Lecture notes: a small helical binder on an arginine-rich helical surface

The most distinctive residue of this site is a phenylalanine that sits on the surface of a helix, where a binder can reach it, with arginines close by. A binder here has to cover a greasy ring and small apolar side chains while also dealing with a good deal of positive charge. The target is a four helix bundle protein from Hymenobacter sp. BRD67, and the binder is a minibinder of 66 residues built from three helices.

Target sequence: MVNCPGPKENILRNKSFRFAVRVVGVHQHLTTAKREYVLAKQLLRCGTSVGAMIREAEHAESKADFIHKLAIAQKEINEALYWLELLEATDYLTPPQAQSLRADATELLKLLISSLKTAKTVSRH

Starting binder sequence: MTIEEFVKDEFISQGWDEPAAREFARERIEWIEERLAELEGEDAQDAFYREVLERVLPVLREFLAQ

Predicted structure:
């Protein structure tokens, strides 16, 4: 028997890793091409924290712990959305760049909300 | 799409001619190596960030080895 995460957890793991890859690329662009360090650091922190928390949730020791870790991931992705909006408003990212990244972040947010809703309504024995 | 294909699309395939793409990949490799050398933490976030960098790095190196 293969002991694998469920389909929703596989999607969360894969998409959060891909988002982190994009965030690293954006951080490099901002720090090397744009000489922007302050907002770039904030985006890097929250953008990679999402994936880290999803990975920790895969090893949660209780339902409450799982919900807690995914709630942290949700908070971090909402923060990433804020930094992306600010980077666009200050012209460090073009509207197409920011829109593309926000689309990925919004998809993650929706998946996290769905996973949290399921975890909170599912009874375990 | 594999994670390696996604990394290739994001870091290499940007509509650039090949000499420009190769120079970009070379610069990114150096940047990533510096970030890996600077990483000191071992908490979950640092471990995840290290994994991201370590998954990107070989894709870029393989491209340059072509």
């Amino acid at each position: 028997m293969v002991n694998c995460p469920g389909p929703k957890e596989n999607i969360l793991r894969n998409k959060s890793f891909r988002f982190a890859v994009r965030v690293v690329g954006v951080h490099q662009h901002l720090t090397t091409a744009k000489r922007e360090y302050v907002l770039a650091k904030q985006l890097l922190r929250c953008g990679t924290s999402v994936g880290a928390m999803i990975r920790e949730a895969e090893h949660a020791e209780s339902k409450a712990d799982f919900i807690h870790k995914l709630a942290i991931a949700q908070k971090e992705i909402n923060e990433a959305l804020y930094w992306l909006e600010l980077l666009e408003a200050t012209d460090y990212l073009t509207p197409p760049q920011a829109q593309s990244l926000r689309a990925d972040a919004t998809e993650l947010l929706k998946l996290l909300i769905s996973s949290l809703k399921t975890a909170k309504t599912v009874s375990r024995h | 799409m594999t994670i390696e294909e996604f990394v290739k699309d994001e870091f290499i395939s940007q509509g650039w001619d090949e000499p420009a793409a190769r120079e970009f990949a070379r610069e990114r490799i150096e940047w990533i190596e510096e970030r890996l050398a600077e990483l000191e933490g071992e908490d979950a976030q640092d471990a995840f960030y290290r994994e991201v960098l370590e998954r990107v790095l070989p894709v870029l190196r393989e491209f340059l080895a072509q």

Everything here, structures and outcomes alike, is computed by a structure prediction model rather than measured, and real binding may differ.

The phenylalanine is the target's Phe17. Around it lie the target's Ala20, Val21 and Val24, then Thr48, Gly51 and Ala52 on a neighboring helix. The charge comes from the target's Arg18, Arg22, Arg45 and Arg55, with Asp104 as an acidic exception. In the starting design, the binder's helix 1 runs along Arg18, Val21 and Arg22, helix 2 reaches Val24, His27 and Gln28, and helix 3 lies over Phe17 and the small residues beside it. Each variant below is made from the best design so far, which at first is the starting design.

The binder is changed by E51N and L53W, both in helix 3. The binder's Glu51 packs against the target's Phe17 and forms a salt bridge with Arg55, while its Leu53 only grazes Val24. What follows for predicted binding is a severe impairment, and the best design so far stays as it is. The model no longer places the variant with confidence, so there are no new contacts to read. Asparagine has no charge to offer Arg55, which may contribute, but the tryptophan arrives at the same time and the two effects cannot be separated.

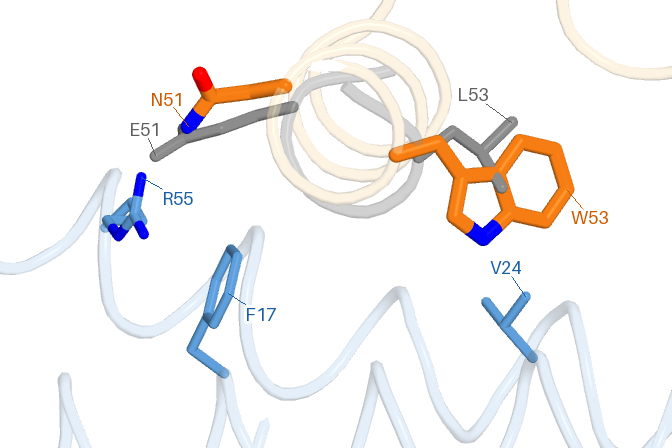
E51N and L53W laid onto the earlier design's pose, with the old side chains gray, the new ones orange and the target's Phe17, Val24 and Arg55 blue. Dashes in these pictures mark polar contacts in a single prediction; the text counts only contacts that most of the models share.

The next variant carries F48Y and Y49K, neighbors in helix 3. The binder's Phe48 packs on the target's Phe17, Ala20, Thr48, Gly51, Ala52 and Arg55, and its Tyr49 packs on Val24 and Leu44. When the two changes are introduced into the best design so far, predicted binding to the target declines, and the variant is set aside. Tyr48 keeps all six contacts of the old phenylalanine. Lys49 gives up Val24 and Leu44 for Thr48, and the binder's Gln45 exchanges its hydrogen bonds to Thr48 and to the backbone of Arg45 for one to Ser49. A likely reason is that a charged lysine is a poor substitute for an aromatic ring beside a valine and a leucine.

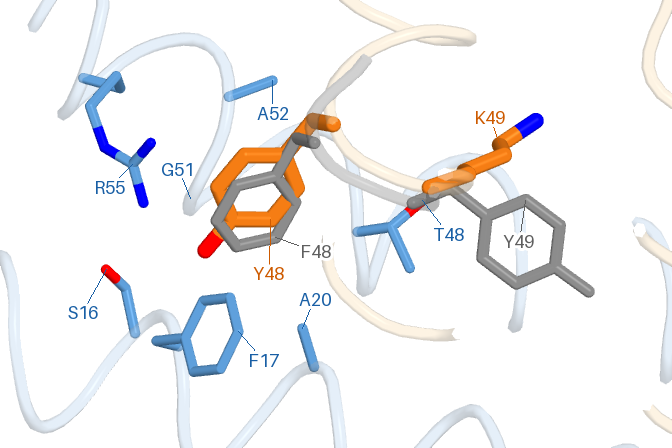
F48Y and Y49K, with the target's Phe17, Ala20, Thr48, Gly51, Ala52 and Arg55 among the residues drawn.

F48Y returns, this time with K8E. The binder's Lys8, in helix 1, has no steady contact with the target, and Phe48 has the contacts just described. What this variant does to predicted binding, relative to the best design so far, is improve it, and it becomes the new best. Tyr48 still packs on Ala20, Thr48, Gly51, Ala52 and Arg55. Glu8 touches nothing steadily, but nearby the binder's Glu5 now packs on Arg18, and Asp9 packs on Arg22 and bonds to it through its own backbone. The binder's Ala44 and Glu51 lose their packing on Glu56 and Phe17. Replacing a positive charge with a negative one near the target's arginines may help, though the pair does not show which change matters.

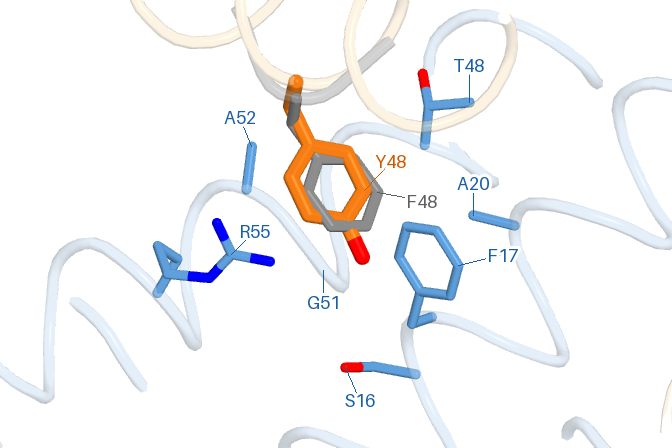
F48Y, with the target's Phe17, Ala20, Thr48, Gly51, Ala52 and Arg55 among the residues drawn.

Now take E5Q in helix 1 with R28I in helix 2. The binder's Glu5 packs on the target's Arg18, and its Arg28 packs on Gln28. Predicted binding to the target under these changes is badly impaired, and the best design so far is kept. No reliable placement comes out of the model, so the new contacts are unknown. Both changes remove a charge, and glutamine in particular offers less to Arg18, but neither change is tested alone.

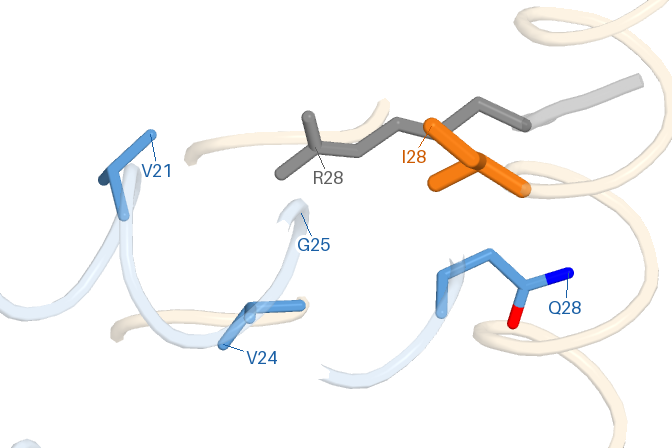
R28I, with the target's Val21, Val24, Gly25 and Gln28.

The binder is changed by S13K alone, in the loop after helix 1. The old serine only brushes the target's Arg22 and Ser100. What follows for predicted binding is an enhancement, and this variant is carried forward. Lys13 forms a salt bridge with Asp104, although it also sits near the like charges of Arg18 and Arg22. The new bridge probably outweighs that repulsion, and since this is a single change, the gain belongs to it.

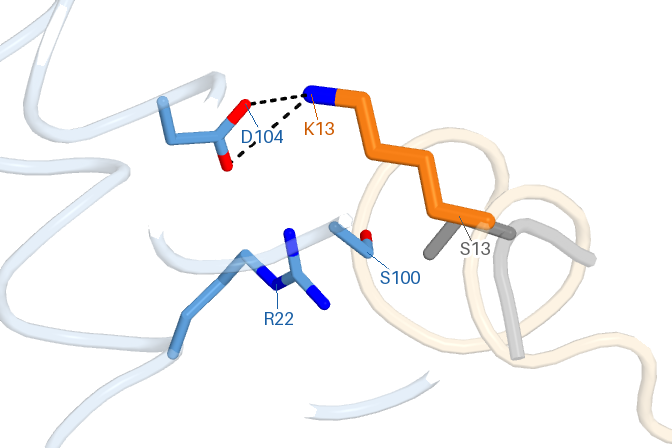
S13K, with the target's Arg22, Ser100 and Asp104.

Next comes F6Y in helix 1, where the binder's Phe6 has no steady contact with the target at this stage. When it is introduced into the best design so far, predicted binding holds steady, and the phenylalanine stays. Tyr6 packs on the target's Val21. The added contact seems to be worth little, perhaps because the two rings are so alike in size.

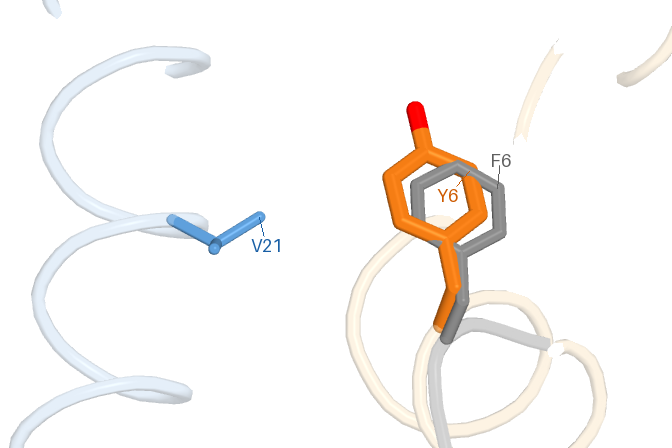
F6Y, with the target's Val21.

Y49K comes back, paired with E27N in helix 2. The binder's Glu27 only grazes the target's Gln28, and Tyr49 packs on Val24 and Leu44. What this variant does to predicted binding, relative to the best design so far, is reduce it by a wide margin, so it is not kept. Asn27 grazes Gln28 just as before, while Lys49 again moves to Thr48. The binder's Met1 loses Phe17, and its Gln45 loses its hydrogen bonds to Thr48 and the backbone of Arg45. The loss of the aromatic ring at 49 is again the likelier cause, though not an isolated one.

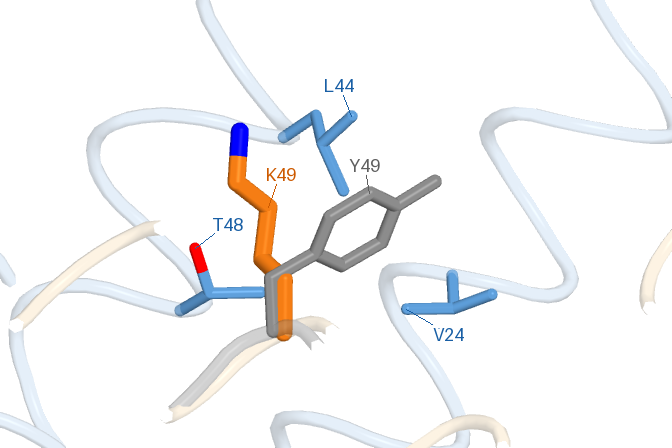
Y49K, with the target's Val24, Leu44 and Thr48.

The following variant joins D9E in helix 1 to A44P in helix 3. The binder's Asp9 forms a salt bridge with the target's Arg18 and packs on Arg22, despite the like charge of Asp104 nearby. Ala44 lightly touches Ala52 and Glu56. Predicted binding under the two changes is severely impaired, and the best design so far is unchanged. Glu9 keeps only the unfavorable closeness to Asp104, and the binder's Met1 and Glu5 also let go of Arg18. Pro44 packs on Glu56. Proline tends to disturb a helix, which may be part of the trouble, but the lost bridge at position 9 could matter as much.

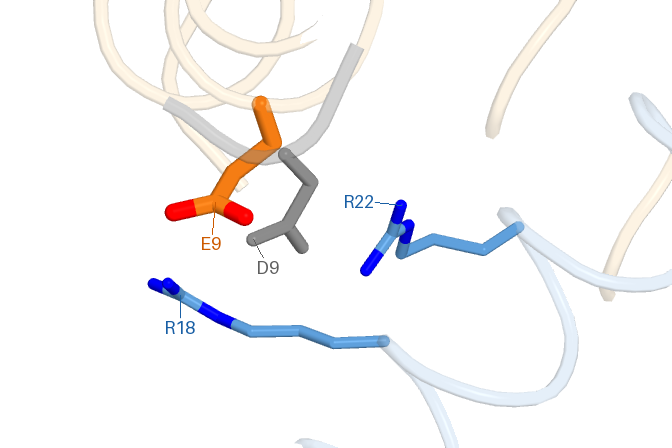
D9E, with the target's Arg18 and Arg22.

The binder is changed by Q14N, in the loop, and Q45R, in helix 3. The binder's Gln14 lightly touches the target's Arg22 and Gln97. Its Gln45 bonds to Thr48 and to the backbone of Arg45, and packs on Ser49. What follows for predicted binding is no net effect, and neither change is adopted. Asn14 forms a hydrogen bond to Arg22. The binder's new Arg45 packs on the target's Arg45 in spite of the like charge, and bonds to Ser49. Gains and losses appear to cancel.

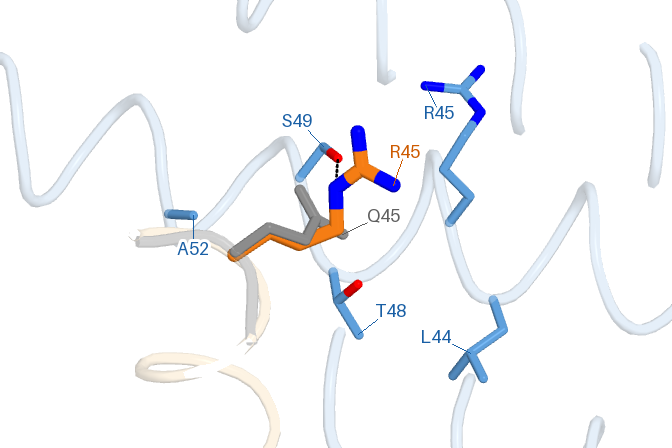
Q45R, with the target's Leu44, Arg45, Thr48, Ser49 and Ala52.

Y48E is a single change at the middle of helix 3. The binder's Tyr48 packs on the target's Phe17, Ala20, Thr48, Gly51, Ala52 and Arg55. When the change is introduced into the best design so far, predicted binding declines steeply, and the tyrosine stays. The model finds no dependable placement. Most of this pocket is apolar or small, so a charged side chain without a ring probably suits it badly, even with Arg55 at its edge.

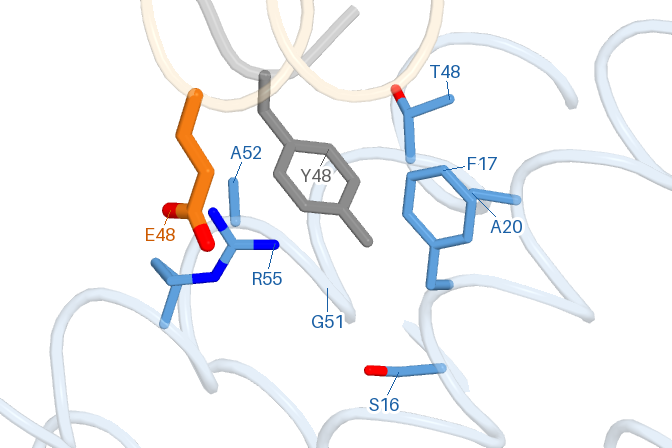
Y48E laid onto the earlier design's pose, with the target's Phe17, Ala20, Thr48, Gly51, Ala52 and Arg55 among the residues drawn.

E23R in helix 2 and D46E in helix 3 are made together, at two binder positions that have no steady contact with the target. What the variant does to predicted binding, relative to the best design so far, is improve it, and it becomes the new best. Arg23 and Glu46 still touch nothing steadily. Elsewhere, the binder's Glu10 now packs on Val21 and Gln45 packs on Thr48, while Gln45 loses its bond to the backbone of Arg45. These small shifts do not explain the gain.

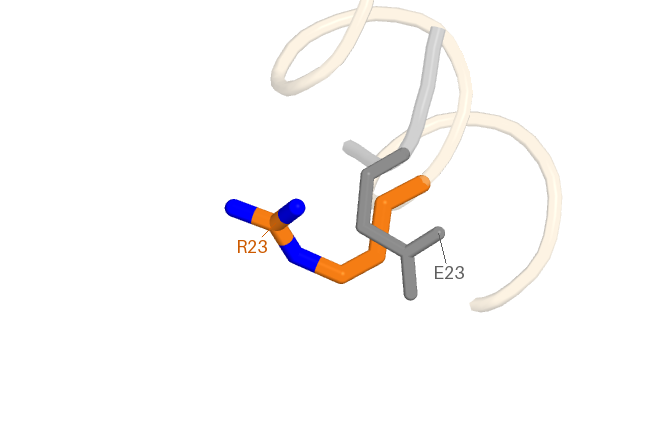
E23R, with no target residue close enough to be drawn.

Helix 2 then receives R28N and W31F. The binder's Arg28 bonds to and packs on the target's Gln28, and its Trp31 packs on Val24, His27 and Gln28. Predicted binding under the two changes is badly impaired, and the best design so far is retained. Asn28 still packs on Gln28 but loses the hydrogen bond, and Phe31 loses Val24. New contacts appear from the binder's Gln14, Trp16 and Phe24, while Met1 loses Phe17 and Arg18. The smaller ring at 31 probably covers less of the target, though the change at 28 may share the blame.

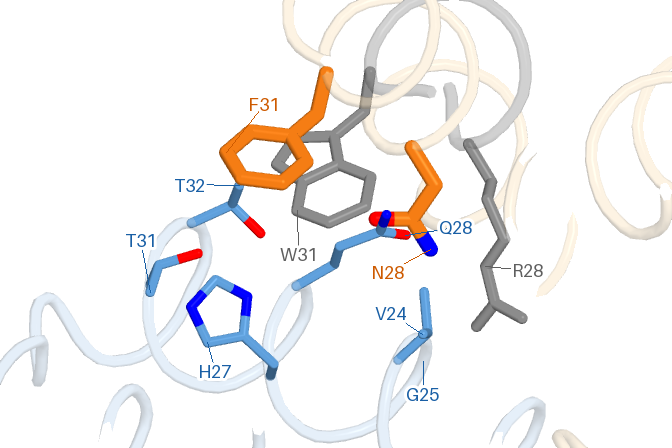
W31F and R28N, with the target's Val24, Gly25, His27 and Gln28 among the residues drawn.

The binder is changed by K13Y in the loop and V52W in helix 3. The binder's Lys13 holds its salt bridge with the target's Asp104, and its Val52 packs on Phe17, Ala20 and Val21. What follows for predicted binding is a severe impairment, so both old residues remain. The variant has no trustworthy pose. Tryptophan is much larger than valine and may not fit where Val52 sits, but tyrosine also gives up the charge that pairs with Asp104.

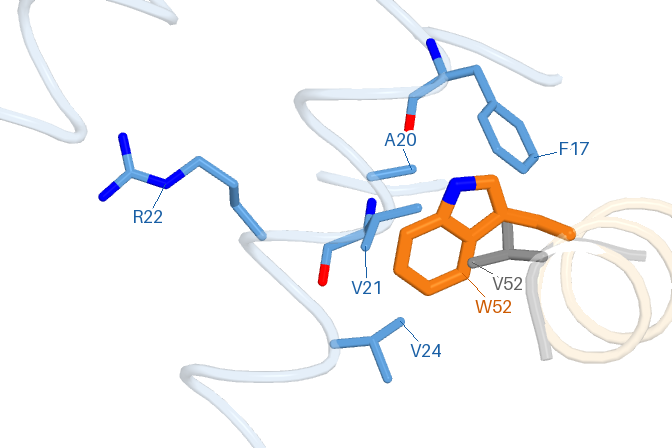
V52W laid onto the earlier design's pose, with the target's Phe17, Ala20, Val21, Arg22 and Val24.

L53W reappears, now beside E51Y. The binder's Glu51 forms its salt bridge with the target's Arg55, and Leu53 grazes Val24. When the pair is introduced into the best design so far, predicted binding declines sharply, and the design is left as it was. Tyr51 packs on Phe17 and Arg55, and Trp53 packs on Val24. In exchange, the binder's Trp31 loses Val24, Arg28 loses its bond to Gln28, and Glu10 loses Val21. The new packing apparently does not repay the lost salt bridge and the disturbed neighbors.

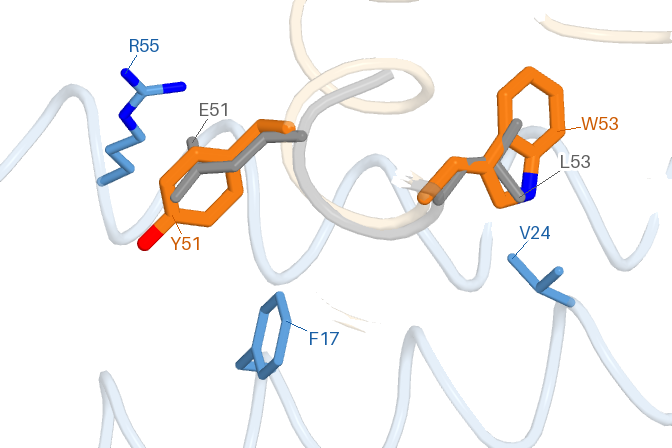
E51Y and L53W, with the target's Phe17, Val24 and Arg55.

Q14N is now made alone. The binder's Gln14 lightly touches the target's Arg22 and Gln97. What it does to predicted binding, relative to the best design so far, is essentially nothing, and glutamine is kept. Asn14 again bonds to Arg22. Both side chains are polar and uncharged, which may be why the loop accepts either.

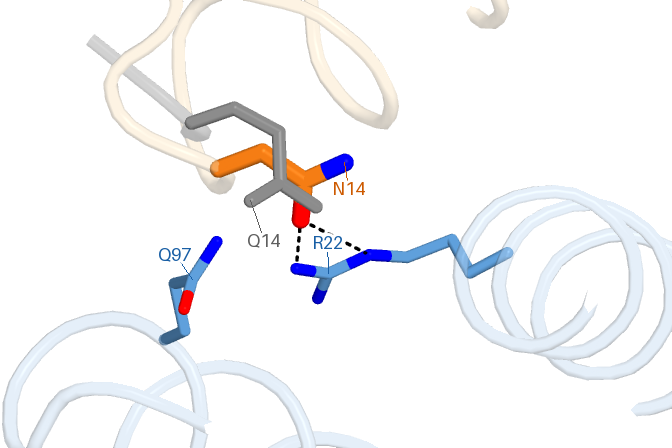
Q14N, with the target's Arg22 and Gln97.

F6Y is also made again, in the improved background, where the binder's Phe6 does pack on the target's Val21. Predicted binding under the change is preserved, and the phenylalanine stays. Tyr6 packs on Val21 too, yet the binder's Glu10 loses its contacts with Val21 and Arg22. Why that loss costs nothing is not clear from the contacts.

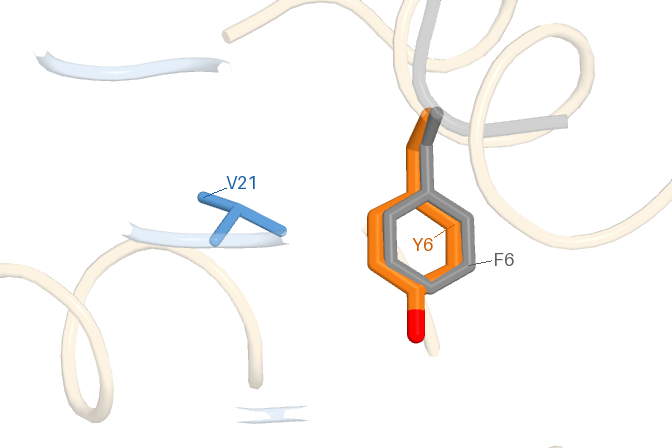
F6Y in the later background, with the target's Val21.

The binder is changed by E10L in helix 1 and K13E in the loop. The binder's Glu10 packs on the target's Val21 and Arg22 and bonds to the backbone of Arg22, while Lys13 pairs with Asp104. What follows for predicted binding is an impairment, and the variant is dropped. Neither new residue makes a steady contact, and the binder's Asp9 no longer packs on Arg22. A negative charge at 13 would face Asp104 with like charge, a probable part of the problem, but E10L may contribute.

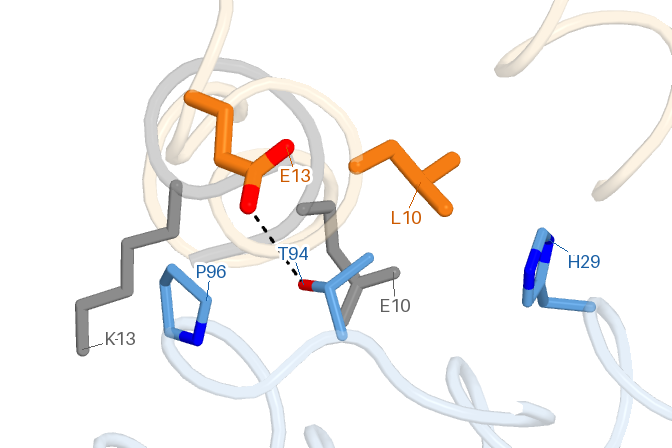
E10L and K13E, the earlier binder laid onto the variant's pose, with the target's His29, Thr94 and Pro96.

K13R in the loop is combined with Q45F in helix 3. The binder's Lys13 pairs with the target's Asp104, and its Gln45 packs on Arg45, Thr48 and Ser49 and bonds to Thr48. When both are introduced into the best design so far, predicted binding declines, and neither is kept. Arg13 keeps the salt bridge and adds a hydrogen bond to Ser100. Phe45 packs on Arg45 and Thr48 but cannot replace the side-chain hydrogen bond to Thr48. That makes position 45 the likelier weak point, without proving it.

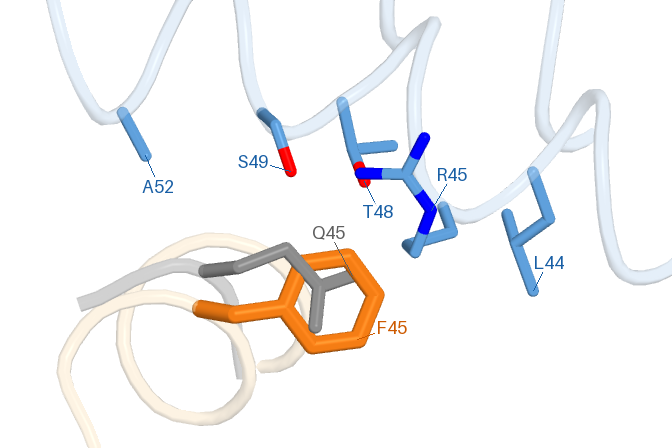
Q45F, with the target's Leu44, Arg45, Thr48, Ser49 and Ala52.

E8S in helix 1 is paired with Q45E in helix 3. The binder's Glu8 grazes the target's Arg18, and Gln45 has the contacts just given. What the variant does to predicted binding, relative to the best design so far, is reduce it greatly, and the design again stays put. No confident placement emerges. An acid near the target's Arg45 might look attractive on charge alone, so the contacts leave this result unexplained.

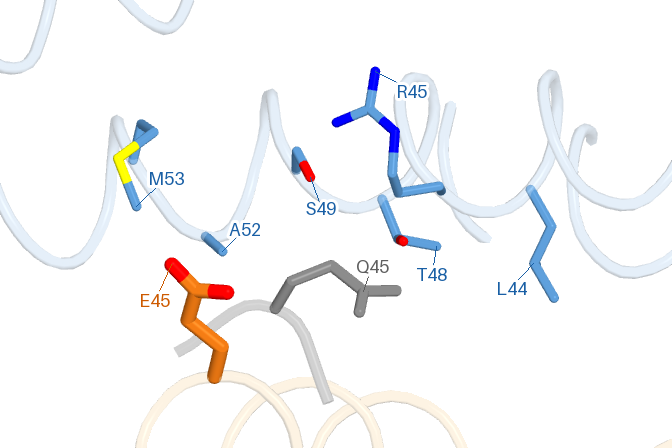
Q45E laid onto the earlier design's pose, with the target's Arg45, Thr48, Ser49 and Ala52 among the residues drawn.

The overall best is therefore the design carrying K8E, S13K, E23R, D46E and F48Y. Its predicted binding is far better than that of the starting design, and its modelled interface is confident.

Final binder sequence: MTIEEFVEDEFIKQGWDEPAARRFARERIEWIEERLAELEGEDAQEAYYREVLERVLPVLREFLAQ

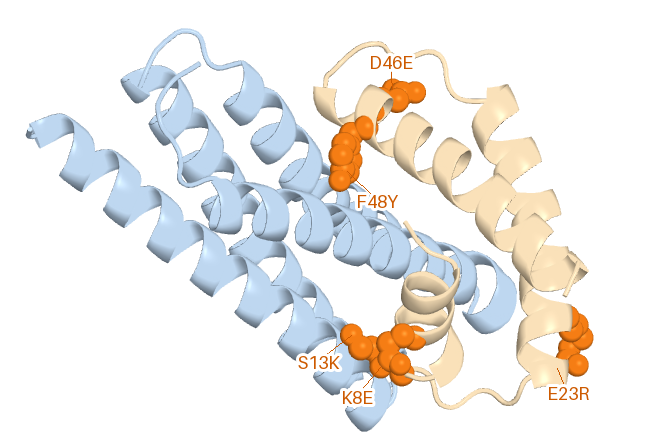
The whole final complex, with the target pale blue, the binder pale orange and the side chains that differ from the start shown as orange spheres.

What does this target want from a binder? The predictions favor an aromatic residue at binder position 48, over Phe17 and the small residues near it. Phenylalanine and tyrosine both serve there, and glutamate is strongly disfavored. They also favor keeping Tyr49 against Val24 and Leu44, since lysine does poorly in both pairs that contain it, and keeping Trp31 against Val24, His27 and Gln28. Val52 is best left modest in size, though tryptophan was tried there only alongside another change.

Around the arginines, the predictions favor acids: Glu5 and Asp9 near Arg18, Glu10 near Arg22 and Glu51 near Arg55. The evidence at each is shared with a second change. Position 13 wants a positive charge for Asp104, the best isolated lesson of the set. Position 45 seems to want a polar, uncharged side chain such as glutamine, although arginine appeared in a neutral pair. Positions 6 and 14 are forgiving, accepting phenylalanine or tyrosine and glutamine or asparagine. Above all, avoid putting charge into the apolar patches, and be wary of proline in helix 3 and of added bulk at 52 and 53.